# Side-chain swaps in a minibinder against a thioesterase domain-containing protein

The target was a thioesterase domain-containing protein.

Target sequence: MEMPDLTGGFVALLGLKFEEASADRVVISWQVRPELHQPFGIQHGGVYCSVVETAASVGGSLWLADRGTVVGVSNQTDFLRAVRDGELTAVGTPVHRGRSQQLWQVEITDADERLVARGQVRLQNLSRD

Starting binder sequence: SPRNSAFLVSAELGVFQGKISLEELRQYLKKHGLFDEKKFNRAEEAKKKDIDSFIRAFDEFLQ

Computed backbone of the complex, before any changes:
Amino acid sequence: MEMPDLTGGFVALLGLKFEEASADRVVISWQVRPELHQPFGIQHGGVYCSVVETAASVGGSLWLADRGTVVGVSNQTDFLRAVRDGELTAVGTPVHRGRSQQLWQVEITDADERLVARGQVRLQNLSRD
Amino acid sequence: SPRNSAFLVSAELGVFQGKISLEELRQYLKKHGLFDEKKFNRAEEAKKKDIDSFIRAFDEFLQ
């Protein structure tokens, strides 16, 4: 049985939990922990980039379905609040879904719903034909 | 759990990309201890309508 495997690799390393996963909305949560810190003790900016990319890729893949696969072509993520611990939630939603490309936006909030990071991902659709 | 949720999303993607059938999904969920007959039957019935209905019904497994 051949299917995508999100149980290993970087997703597993980051400890991401999918709370919702559909073509129109992806919700991911995870715990900030010392392994995710940059050297001065706040969560590394790269973690936010990685979660933003994951949310967009899953949502874009679900929308494209059997018409093809997606690859990310750009990721712009703003880091807005330093975080040392606690649970973070990412919500990804589509901005544009076309024949050739998709644009997804992702907002990351803490337990008090304060905006911690936000990003956009442009996906290239790789059509089956 | 994080692992369980990743597993469920992987299976959902497999169905949507045409890589596995609903029967294969059923057996896969049973093998990994994630099968719920009532939730699966609702998703299976919803798929007969359209794919969006299936997605909504299958999200119940993430709960």

All structures and binding outcomes described here were predicted by computation, and none was measured in an assay.

## Helix 1 at positions 6 and 16

The first design made two swaps in the starting binder, A to L at position 6 and F to P at position 16. This variant was predicted to lose a great deal of affinity. Binder A6 had rested against target L6, T7 and F18, while binder F16 had lain against target L62 and A65 and shared a backbone hydrogen bond with target D66. The variant could not be placed reliably on the target. Leucine may have crowded its site, and proline both disrupts helices and lacks a backbone NH, so either could have been responsible.

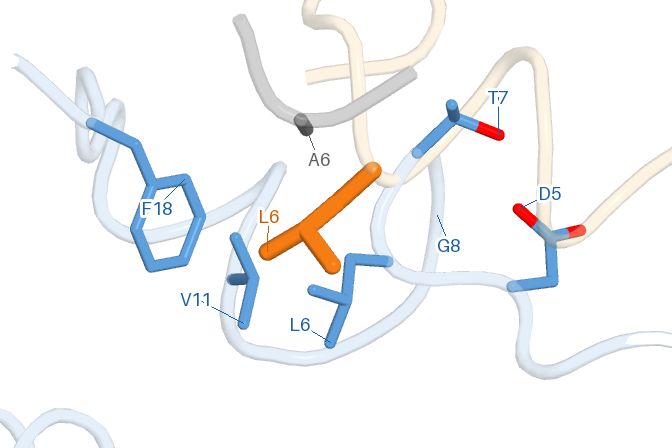
A to L at position 6, overlaid on the earlier pose near target L6, T7 and F18, with the old side chain gray, the new one orange and target residues blue. Only one of the repeated predictions is pictured each time, with dashes for its possible hydrogen bonds; the description keeps to bonds found in a majority of the models.

The starting binder remained the working design. Following a lone swap of F to Y at position 16, the complex showed severely impaired binding in the model. No dependable pose emerged. Tyrosine adds only a hydroxyl, which suggested that the surface around target L62 and A65 could not accommodate a longer ring with a polar tip.

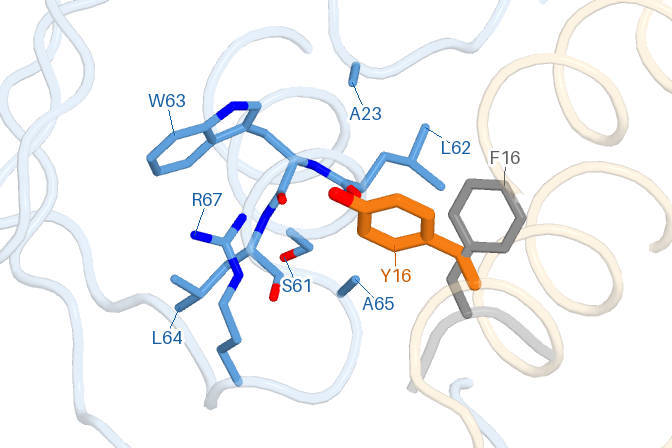
F to Y at position 16, overlaid on the earlier pose near target L62, W63 and A65.

## Helix 4 beside the target strand

With D to N at position 59, interaction with the target was predicted to be strongly favoured. Binder D59 had hydrogen-bonded to the backbone of target A21, but its negative charge sat close to that of target E20. Asparagine, similar in shape but neutral, kept the hydrogen bond, so relief of repulsion was the likely source of the gain. Although binder A11 lost contact with target M3, this became the working design.

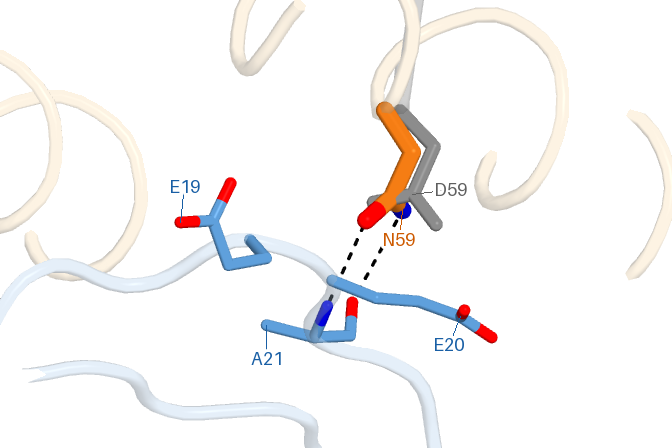
D to N at position 59, with target E19, E20 and A21.

## Packing around target F18 and L62

Swapping A to L at position 6, this time alone, left a far weaker predicted binder. The fit of alanine against target L6, T7 and F18 gave way to an uncertain pose. This swap was therefore damaging by itself, probably because helix 1 lay too close to the target for a side chain so much larger than a methyl group.

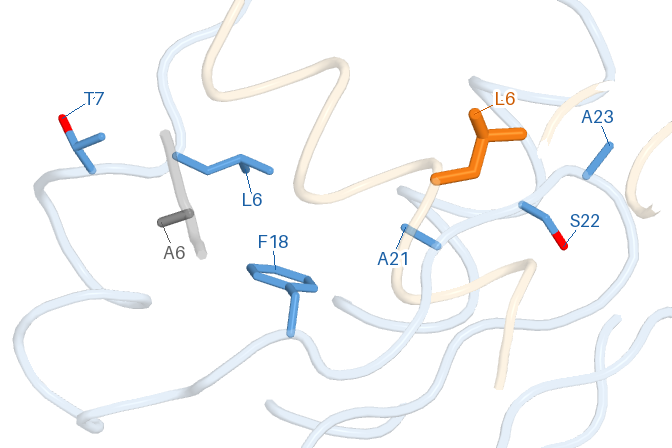
A to L at position 6, overlaid on the earlier pose near target L6, T7, F18 and A21.

In the model, E to I at position 12 together with L to M at position 62 appeared to leave the binder worse at binding. Binder E12 had leaned on target L62, which isoleucine only grazed. Binder L62 had touched target E19 and E20, whereas methionine reached target F18, E20 and A21. Elsewhere, binder E24 picked up target M1. Looser packing at position 12 or the flexibility of methionine could have explained the loss, and neither swap was kept.

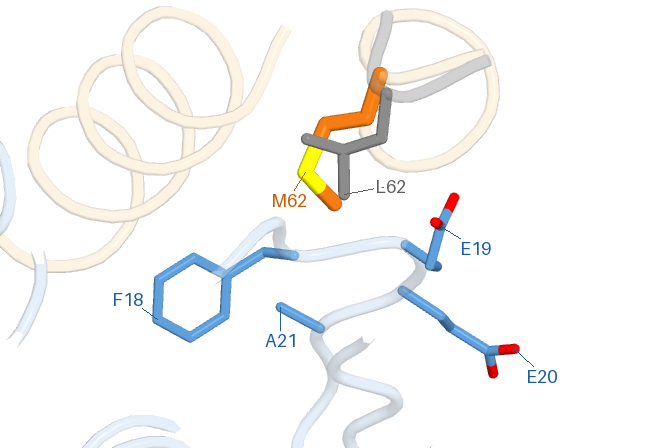
L to M at binder position 62, with target F18, E19, E20 and A21.

## The loop and the flanks of the helices

The variant with I to H at position 20 was predicted to lose much of the working design's affinity. Binder I20, in the loop after helix 1, had nestled against target M1 and M3. With histidine, the model found no convincing arrangement of the complex. A polar ring was plausibly a poor substitute for an aliphatic side chain beside these methionines.

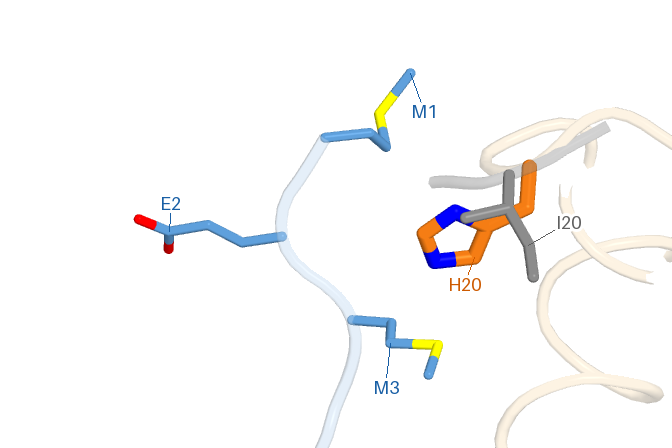
I to H at position 20, overlaid on the earlier pose near target M1, E2 and M3.

Following Q to W at position 17 and I to L at position 55, predicted binding was greatly impaired. Binder Q17 had only brushed target P4, S61, A65, D66 and R128, and binder I55 had rested on target S22. The new pose was too uncertain to interpret. Tryptophan may have been too bulky, though the altered branching at position 55 could also have mattered.

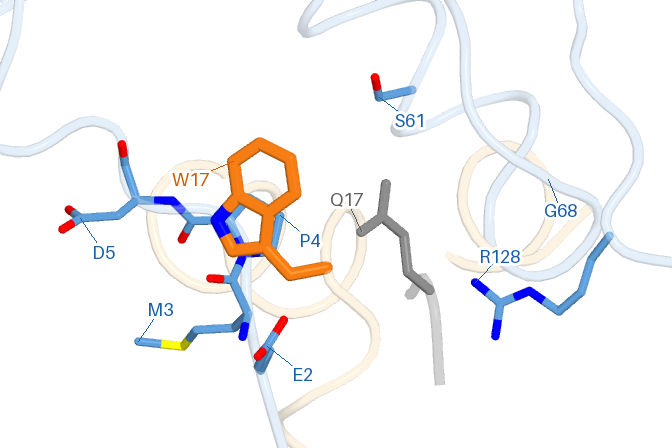
Q to W at position 17, overlaid on the earlier pose near target P4, S61 and R128.

With A to L at position 6 and R to K at position 56, the modelled interaction was heavily disfavoured. Binder R56 had made no lasting contact with the target, and the variant had no trustworthy pose. Leucine in place of the alanine facing target L6, T7 and F18 had already produced such a loss alone, so the design showed only that lysine did not rescue it.

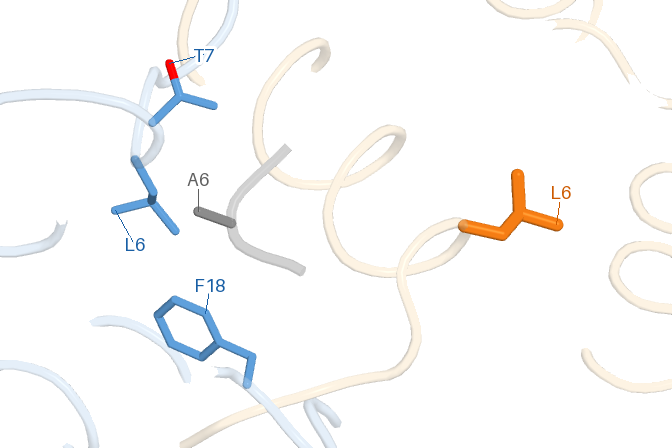
A to L at position 6, overlaid on the earlier pose beside target L6, T7 and F18.

Swapping Q to Y at position 17 and Y to W at position 28 was expected to leave a much weaker binder. Binder Q17 had skimmed the surface around target P4 and S61, and binder Y28, in helix 2, had touched target M3. Both swaps added bulk, but without a reliable pose the contacts could not show whether either had caused crowding.

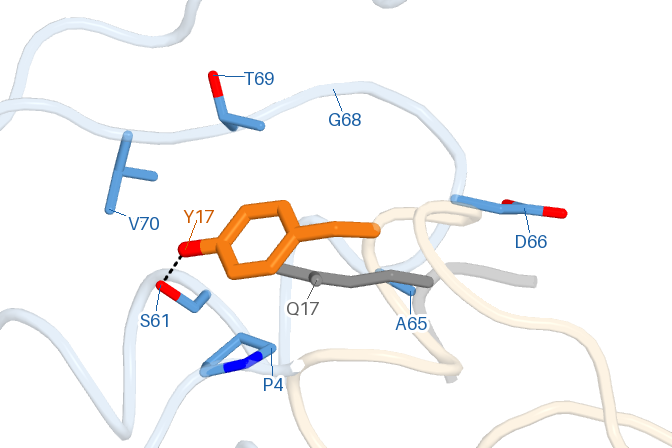
Q to Y at position 17, with target P4, S61, A65 and D66.

In the model, S to V at position 5 with Q to S at position 17 appeared to make the binder worse at binding. Binder S5 had lain against target K17 and F18 and hydrogen-bonded to the F18 backbone. Valine, which has no hydroxyl, kept only the packing against F18, and serine at position 17 made no persistent contact.

The binder also shifted. Its A6 lost target T7 and F18, its V9 traded target F18 for target L62, and its E24 and I51 met target M1 and D66, respectively. The lost hydrogen bond may have held helix 1 in register, although neither swap was tested alone.

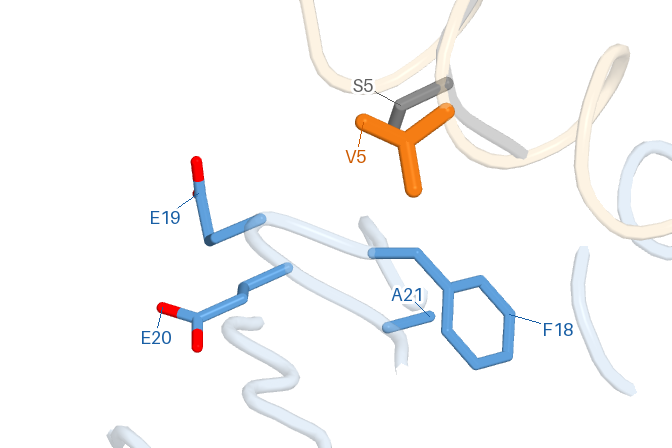
S to V at position 5, with the old binder overlaid on the new pose near target F18, E19, E20 and A21.

The variant with only Q to L at position 17 was predicted to suffer a large loss of affinity. Glutamine's light contacts had included the polar target residues S61, D66 and R128, and with leucine the binder could not be docked with confidence. Designs with tryptophan or tyrosine here had fared similarly, while the one with serine lost less. The site therefore seemed ill suited to bulky, largely hydrophobic side chains.

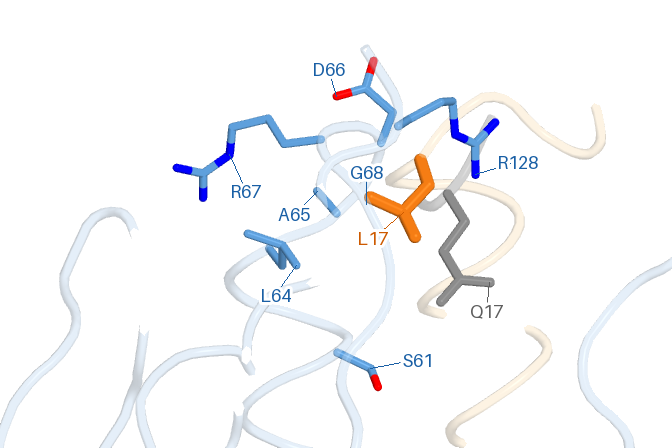
Q to L at position 17, overlaid on the earlier pose near target S61, A65, D66 and R128.

Following K to Q at position 19 and I to Q at position 55, the complex showed sharply impaired computed binding. Binder K19 had lain along target M1 and E2, and binder I55 against target S22. The swaps removed a positive charge near an acidic residue and made a hydrophobic contact polar. Either might have hurt, but no clear pose was available to tell them apart. The working design still differed from the start only by N59.

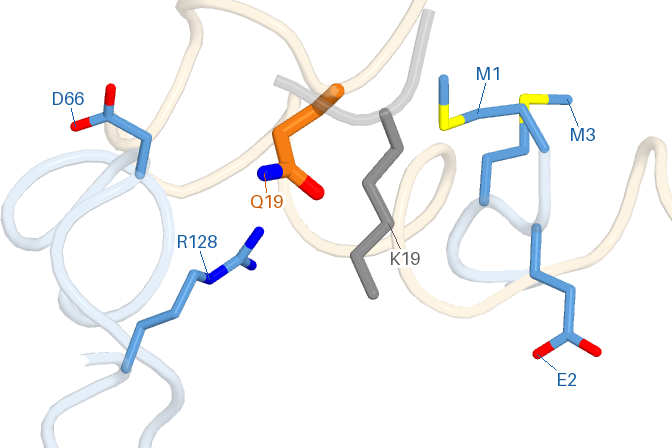
K to Q at position 19, overlaid on the earlier pose near target M1, E2 and M3.

## Helix 4 at positions 59 and 52

With N to Q at position 59, interaction with the target was predicted to be disfavoured. Glutamine preserved the hydrogen bond to the backbone of target A21 and added packing against that residue, so the contacts did not explain the loss. Perhaps the longer, more flexible side chain paid more to make the same bond. Asparagine stayed.

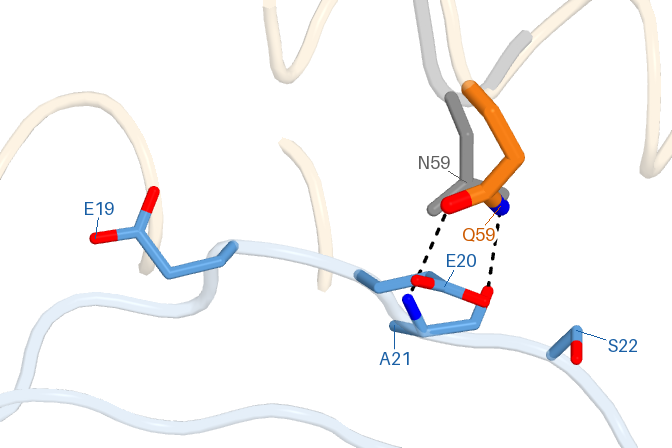
N to Q at position 59, with target E19, E20, A21 and S22.

Swapping D to Y at position 52 left a stronger predicted binder. Binder D52 had had no consistent partner on the target. Tyrosine reached target A23 and W63 and formed hydrogen bonds with the W63 backbone and target R67, so both its ring and its polar character appeared useful.

Elsewhere, binder Q17, K19 and I51 gained packing against target P4, M3 and A65, respectively. Binder V9 and E12 loosened from target A21 and L62, and binder F16 lost its backbone hydrogen bond with target D66. The gains evidently outweighed these losses, and Y52 joined N59 in the working design.

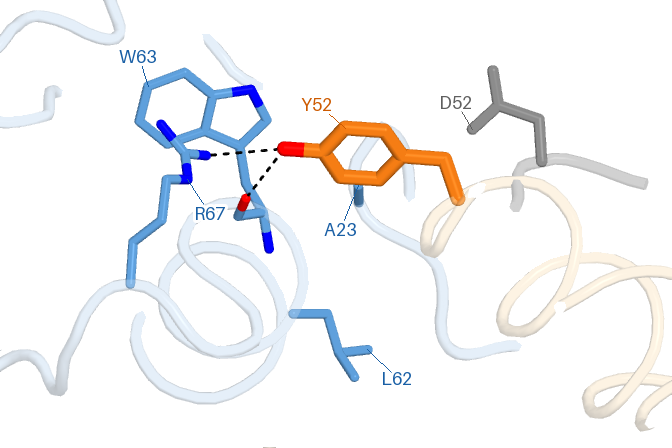
D to Y at position 52, with target A23, L62, W63 and R67.

## Helix 1 against the target helix

In the model, E to L at position 12 together with F to A at position 16 appeared to leave the binder far better at binding. Binder E12 by then only grazed target L62, whereas leucine packed against it, matching one hydrophobic side chain with another. Alanine gave up the ring's contacts with target L62 and A65, but the backbone hydrogen bond with target D66 returned. Binder V9 regained target A21, while the recently added packing by binder Q17, K19 and I51 disappeared.

A small, helix-friendly residue at position 16 may have let the backbone settle closer while leucine covered target L62. That reading fitted the earlier designs with tyrosine or proline at position 16, and the differently branched isoleucine at position 12 had scarcely reached the target. Neither swap could be credited alone, and both entered the working design.

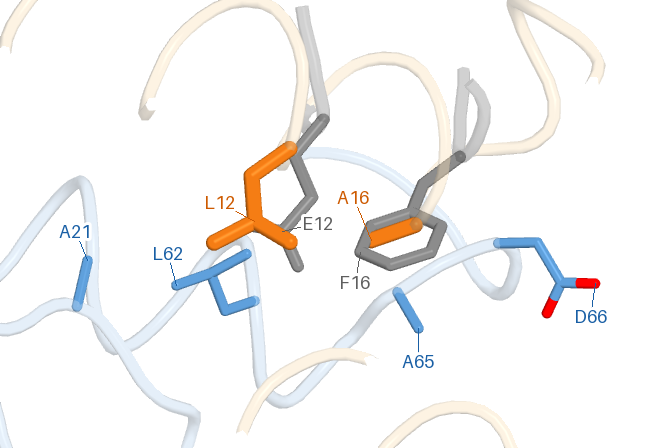
F to A at position 16 and E to L at position 12, with target A21, L62, A65 and D66.

The variant with L to T at position 13 was predicted to keep roughly the affinity of the working design. Binder L13 had contacted target P4, S61 and L62, and threonine retained only P4. Binder V9 gained a contact with target V58, which may have compensated. With no clear advantage, the swap was not carried forward.

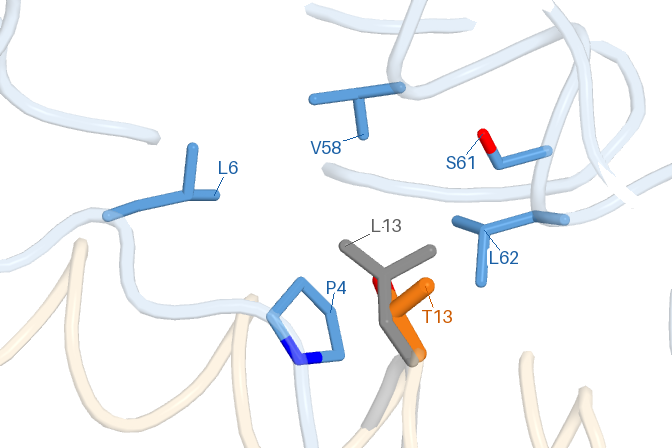
L to T at position 13, with target P4, V58, S61 and L62.

## The whole interface

The best design overall carried E to L at position 12, F to A at position 16, D to Y at position 52 and D to N at position 59. It was predicted to bind far better than the starting binder, and its interface was modelled with confidence.

Final binder sequence: SPRNSAFLVSALLGVAQGKISLEELRQYLKKHGLFDEKKFNRAEEAKKKDIYSFIRAFNEFLQ

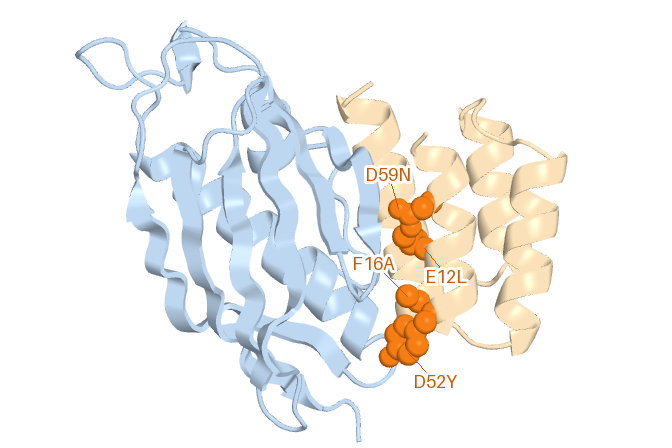
The whole final complex, with the target pale blue, the binder pale orange and the side chains that differ from the start as orange spheres.

The predictions favoured an interface carried by binder helices 1 and 4. In helix 1, they favoured serine at position 5, hydrogen-bonded to the backbone of target F18, and a small alanine at position 6. Binder V9 added packing and binder S10 bonded to the backbone of target L6, though neither was varied. Leucine at position 12 and alanine at position 16 were favoured as a pair, covering target L62 and allowing a backbone bond to target D66. Position 13 accepted leucine or threonine.

In helix 4, the predictions favoured tyrosine at position 52, reaching target W63 and R67, and a short neutral amide at position 59, bonded to the backbone of target A21. Binder I55 and L62 supplied packing, but were only ever changed alongside other residues. In the loop, isoleucine at position 20 suited target M3 better than histidine did.

The choices to avoid, according to the predictions, were a negative charge or a longer amide at binder position 59, leucine at position 6, tyrosine at position 16 and bulky hydrophobic residues at position 17. Proline at position 16 and loss of the hydroxyl at position 5 also looked risky, on the weaker evidence of paired swaps.